Client: The target is a bacterial RNase III domain-containing protein: MKKDDEIRAERESAWIGDAVLALFARSWVLRERGRMDGDWFTRLTSNDFLSALGPPTQVEAKIGAIYREEGLEAAFAWMDEELIPRLKKQMAKQR

The starting minibinder is: RKKENILLAISSIPEAIKKVQGSSDGLTPEDLLKMGRDDPKIKKAALAQLDADEAKFLAVFDGVGDEKNKKLFLEAFSEVREYLKS

Consultant: Every structure and binding effect we discuss is computed, not measured.

Client: With the start as our reference, imagine a binder differing only by Pro29→Ser and Asn69→Lys. How does its predicted affinity compare?

Consultant: It is much lower. In the reference, Asn69 rests against target Leu72, while Pro29 only grazes the target. Lysine's charge may suit that leucine poorly, but the variant cannot be placed reliably, so the cause is uncertain.

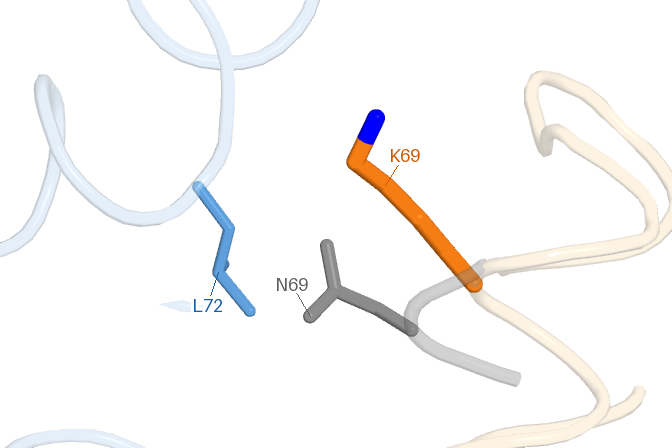
Asn69→Lys by target Leu72, overlaid on the earlier pose, with the old side chain gray, the new orange and the target blue. Only one of the repeated predictions is pictured each time, with dashes for its possible hydrogen bonds; the discussion ignores those that don't recur across predictions.

Client: Is the Leu8→Glu, Asp25→Leu variant predicted to be worse at binding?

Consultant: Yes, far worse, with no dependable pose. Leu8 lies against target Leu23 and Arg26, and Asp25 hydrogen-bonds to the backbone of target Gly38. The substitutions plausibly bury a charge and remove a hydrogen-bonding side chain.

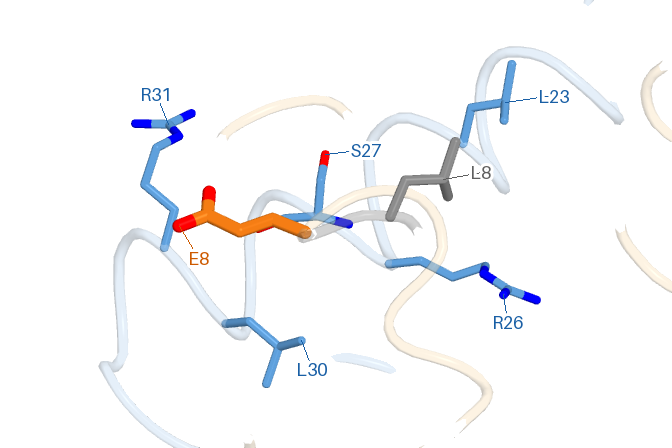
Leu8→Glu overlaid on the earlier pose, with target Leu23, Arg26 and Leu30.

Client: With Gly26→Glu and Phe61→Met, would the modelled binder hold on more firmly?

Consultant: No, much less firmly. In the reference, Gly26 pairs backbone to backbone with target Met36, and Phe61 contacts target Leu23. The variant's placement is too uncertain to show which substitution hurts.

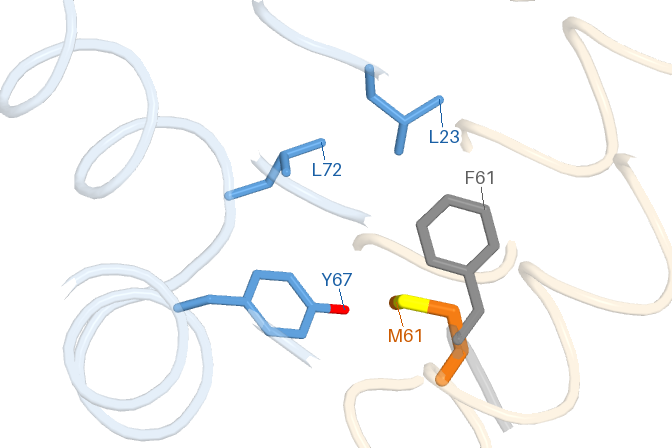
Phe61→Met with target Leu23, Tyr67 and Leu72.

Client: Is the Ser11→Phe, Gly63→Phe variant expected to bind worse?

Consultant: No, far better, and it becomes the reference. On the binder's first helix, position 11 trades a hydrogen bond to target Arg26 for a ring nestled among target Arg26, Leu30, Met36 and Phe41. On its third helix, Phe63 reaches target Glu12, Trp15 and Ile16, where glycine has no lasting contact. Both rings probably bury nonpolar surface, though their contributions cannot be separated.

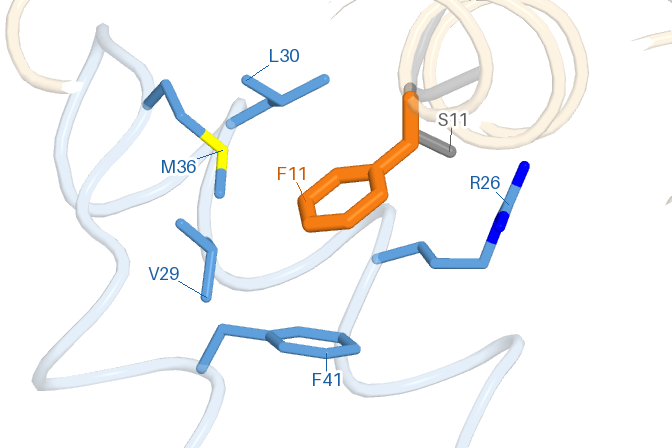
Ser11→Phe with target Arg26, Leu30, Met36 and Phe41.

Client: With Glu4→Asp and Leu7→Pro, does this new reference still hold on as well in the predictions?

Consultant: No, far less well. The shorter Asp4 loses a salt bridge to target Arg31 and a hydrogen bond to target Ser27. Pro7 keeps target Leu30 but leaves those same two residues, and proline may also distort the helix.

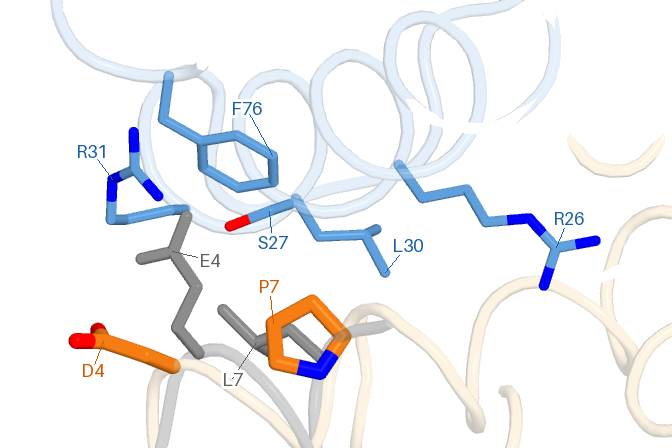
Leu7→Pro and Glu4→Asp with target Ser27, Leu30 and Arg31.

Client: Imagine a round with Ser12→Trp and Phe57→Met. How does affinity compare?

Consultant: It is predicted to fall sharply. Trp12 loses serine's hydrogen bond to target Arg26. Phe57 covers target Ala19, Ala22, Leu23 and Arg26, whereas methionine merely brushes Ala19 and Leu23, perhaps lacking the breadth for this patch.

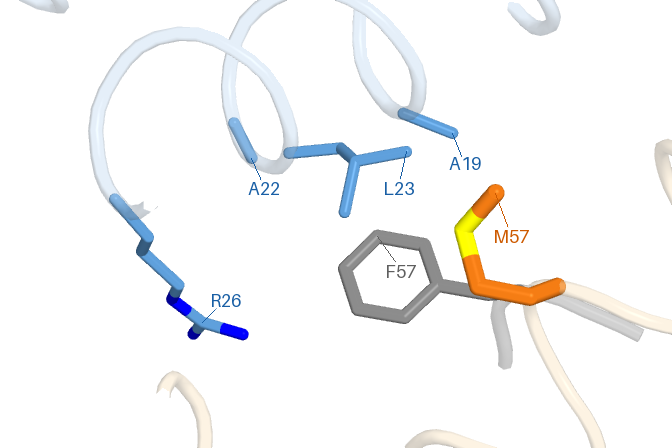
Phe57→Met with target Ala19, Ala22, Leu23 and Arg26.

Client: Is computed binding worse with Gly26→Met and Asn69→Met?

Consultant: Yes, much worse. Met69 preserves the contact with target Leu72. Binder Met26 lies against target Arg35 and Asp37 but loses the backbone bond to target Met36, and binder Glu4 loses its salt bridge. The added packing apparently fails to compensate.

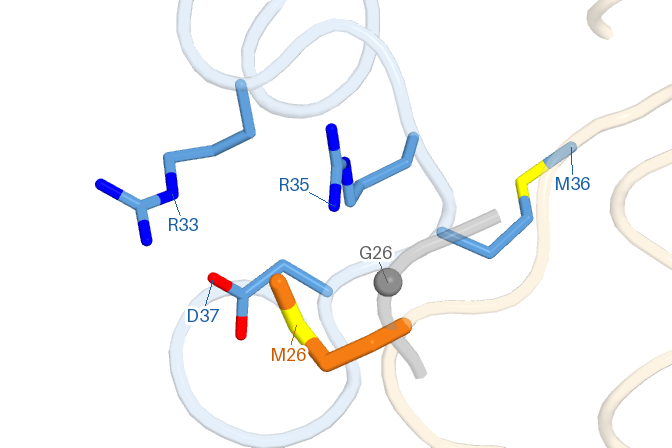
Gly26→Met with target Arg35, Met36 and Asp37.

Client: Would Leu7→Ser and Val60→Tyr give a firmer predicted hold?

Consultant: No, a far weaker one, without a trustworthy pose. In the reference, Leu7 meets target Ser27, Leu30 and Arg31, and Val60 fits against target Trp15, Ile16 and Ala19. Serine may be too small for its site, or tyrosine too large.

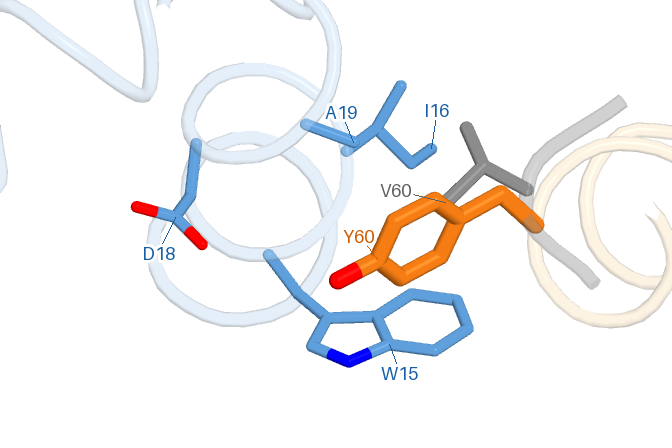
Val60→Tyr with target Trp15, Ile16, Asp18 and Ala19.

Client: Is the Phe11→Trp, Ser12→Tyr variant expected to bind worse?

Consultant: Yes, far worse. Tyr12 still hydrogen-bonds to target Arg26, but Trp11 loses target Leu30 and Met36, and binder Leu7 slips off target Ser27 and Arg31. The bulkier pair may displace the binder's first helix.

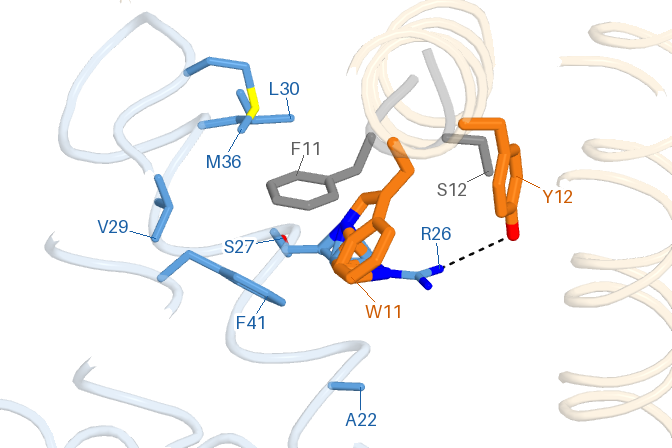
Phe11→Trp and Ser12→Tyr with target Arg26, Leu30, Met36 and Phe41.

Client: Does the modelled binder hold on as well with Arg1→Met and Asn5→Phe?

Consultant: Yes, and even better, so both join the reference. Arg1 only skims target Glu73, while Met1 settles against target Leu72, Glu73 and Phe76. Phe5 reaches target Leu23 and Leu72, where asparagine has no stable contact. This wider hydrophobic coverage seems to outweigh lost hydrogen bonds from binder Leu8 and Ser12 to target Arg26.

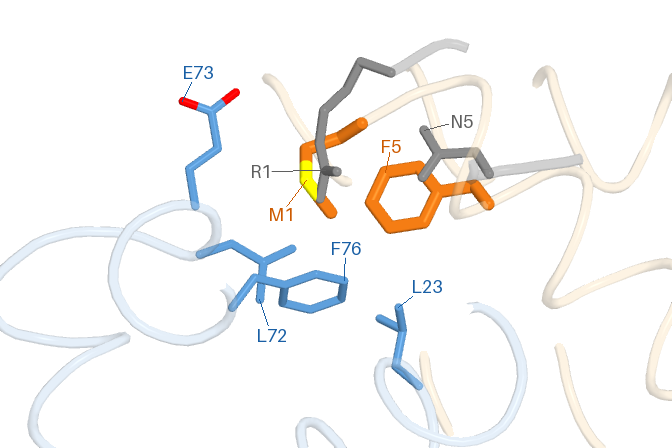
Arg1→Met and Asn5→Phe with target Leu23, Leu72, Glu73 and Phe76.

Client: Suppose we add Ala59→Gln and Val64→Lys. How does predicted affinity compare?

Consultant: It is much lower. Gln59 gives up only a faint touch on target Trp15, but Lys64 loses valine's packing against target Ile16 and Tyr67. A long, charged side chain probably suits that nonpolar spot poorly.

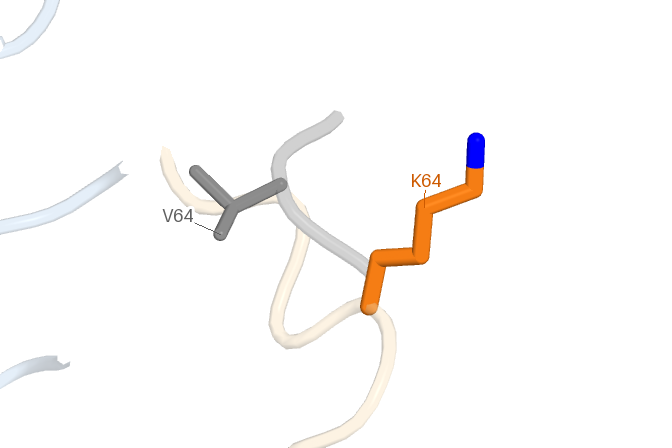
Val64→Lys, with the old binder overlaid on the new pose and no target residue near enough to draw.

Client: Is the Phe11→Glu, Phe57→Tyr variant a worse binder in the predictions?

Consultant: Yes, by a wide margin. Glu11 gains a salt bridge to target Arg26 but loses target Phe41, while binder Asp53 loses its own bridge to that arginine. Tyr57 drops target Ala22. The net effect may be one exchanged salt bridge and poorer packing.

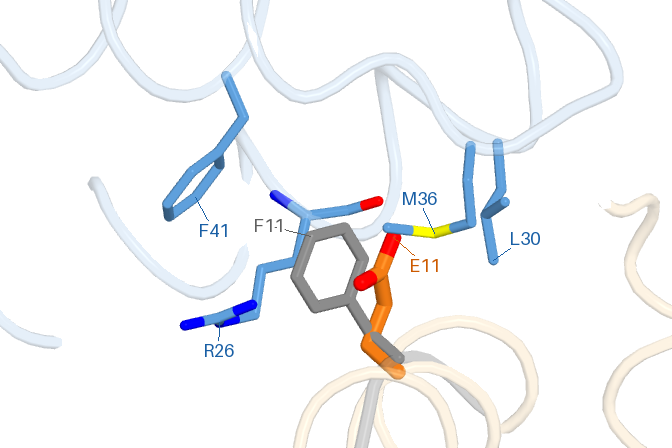
Phe11→Glu with target Arg26, Leu30, Met36 and Phe41.

Client: Would Gly26→Lys and Leu27→Phe make the binder hold more firmly?

Consultant: No, the predicted hold is about the same, and the reference stays. Both loop positions keep their hydrogen bonds to target Met36. These run between backbones, which probably explains why such different side chains are tolerated.

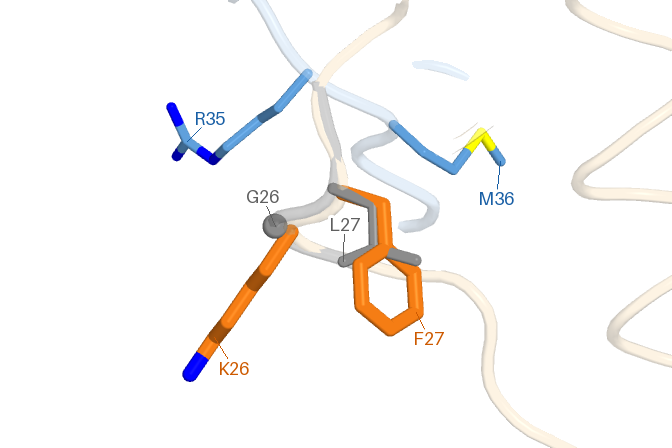
Gly26→Lys and Leu27→Phe with target Arg35 and Met36.

Client: Are Ser24→Asn and Val64→Ser going to worsen computed binding?

Consultant: Yes, greatly. Asn24 sits more closely against target Met36, but Ser64 leaves target Ile16 and Tyr67, and binder Val60 also loses that isoleucine. As with lysine, this suggests that position 64 needs a nonpolar side chain.

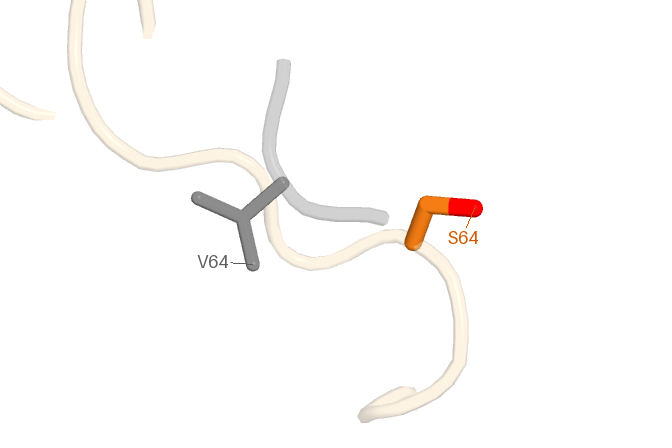
Val64→Ser, with the old binder overlaid on the new pose and no target residue within drawing range.

Client: Does the Pro29→Arg, Phe57→Val variant still hold on as well?

Consultant: No, it is predicted to hold less well. Arg29 gains packing against target Leu30, but Val57 keeps only target Leu23, and binder Asp53 loses its salt bridge. Valine seems too short to reach target Ala19 and Ala22.

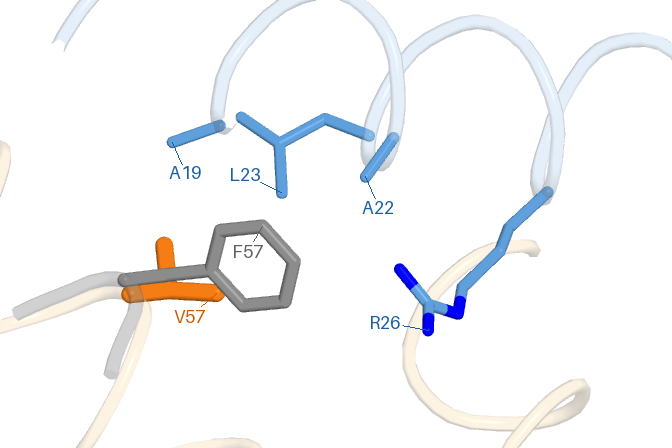
Phe57→Val with target Ala19, Ala22, Leu23 and Arg26.

Client: Picture a round with Pro14→Tyr and Pro29→Tyr. Where does modelled affinity land?

Consultant: Far below the reference. Tyr14 still contacts target Met36, and Tyr29, like proline, hardly meets the target. Binder Asp25 now sits close to the like charge of target Asp37, but the contacts do not clearly explain so large a drop.

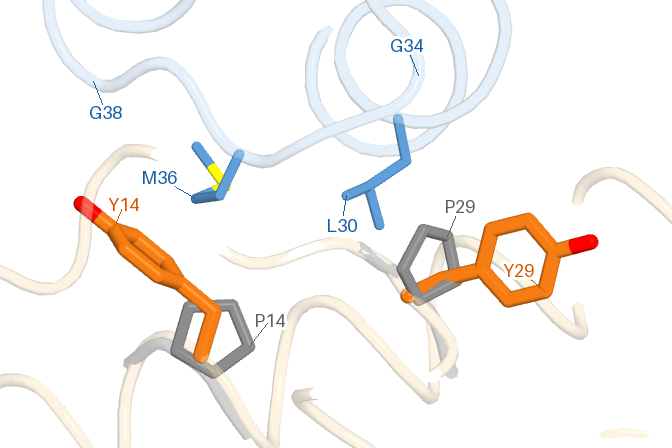
Pro14→Tyr and Pro29→Tyr with target Leu30, Gly34, Met36 and Gly38.

Client: Is predicted binding worse with Phe11→Trp and Asp66→Leu?

Consultant: Yes, far worse. Here Trp11 keeps phenylalanine's partners and adds target Val29. However, Leu66 cannot make aspartate's hydrogen bond to target Tyr67, and binder Val60 loses target Trp15 and Ile16. Either substitution could be responsible.

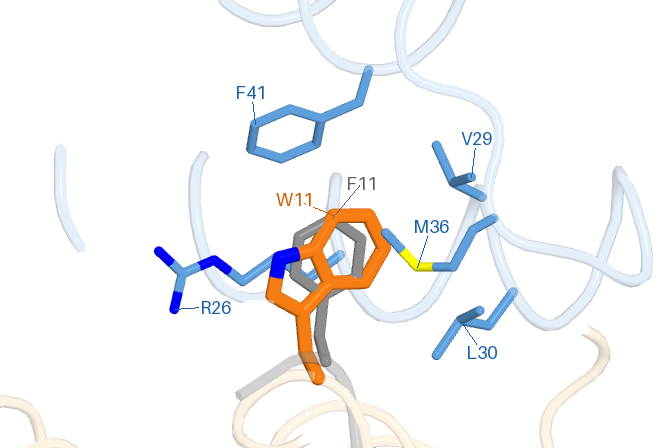
Phe11→Trp with target Arg26, Val29, Leu30, Met36 and Phe41.

Client: Would Val60→Ile and Val64→Ser tighten the computed hold?

Consultant: No, they loosen it greatly. Ile60 keeps only target Ala19, Ser64 makes no lasting contact, and binder Phe63 loses target Glu12, Trp15 and Ile16. This end of the binder's third helix appears to shift away.

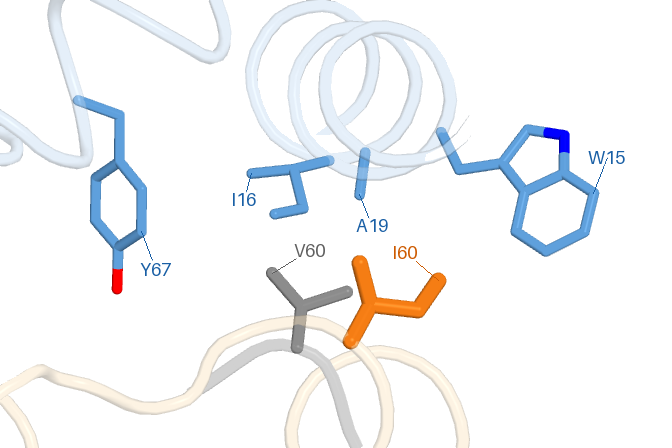
Val60→Ile with target Trp15, Ile16, Ala19 and Tyr67.

Client: Is the Glu4→Asp, Phe11→Ser variant expected to bind worse?

Consultant: Yes, worse. Asp4 keeps the salt bridge to target Arg31 this time but loses target Ser27. Ser11 touches only target Arg26, giving up target Leu30, Met36 and Phe41. Both side chains probably lack the necessary reach.

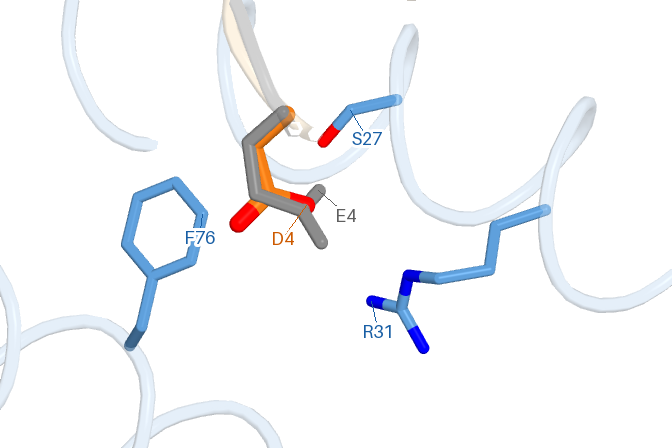
Glu4→Asp with target Ser27, Arg31 and Phe76.

Client: Which design comes out best overall?

Consultant: The one carrying Arg1→Met, Asn5→Phe, Ser11→Phe and Gly63→Phe, predicted to bind far better than the start: MKKEFILLAIFSIPEAIKKVQGSSDGLTPEDLLKMGRDDPKIKKAALAQLDADEAKFLAVFDFVGDEKNKKLFLEAFSEVREYLKS

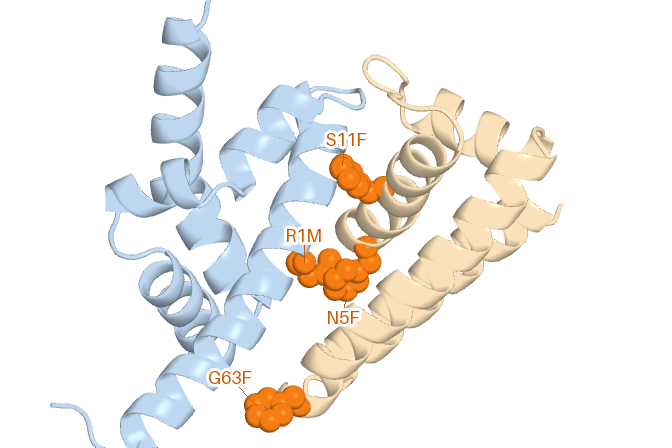
The final complex, with the target pale blue, the binder pale orange and side chains that differ from the start as orange spheres.

Client: What does this target want from a binder?

Consultant: The predictions favor broad hydrophobic coverage, though paired substitutions leave each position's role an inference. On the binder, that means Met1 and Phe5 around target Leu72, Leu7 and Leu8 along the first helix, and Phe11 among target Leu30, Met36 and Phe41. The third helix does best with Phe57 over target Ala19 and Leu23, and with Phe63 and the compact Val60 and Val64 around target Ile16.

They also favor polar anchors: binder Glu4 to target Ser27 and Arg31, Asp53 to target Arg26, Asp25 to target Gly38, and Asp66 to target Tyr67. Binder positions 26 and 27 can apparently vary if their backbone bonds to target Met36 survive. The predictions argue against polar residues at binder position 64, proline or serine at 7, and replacing Phe11 or Phe57, even with another aromatic.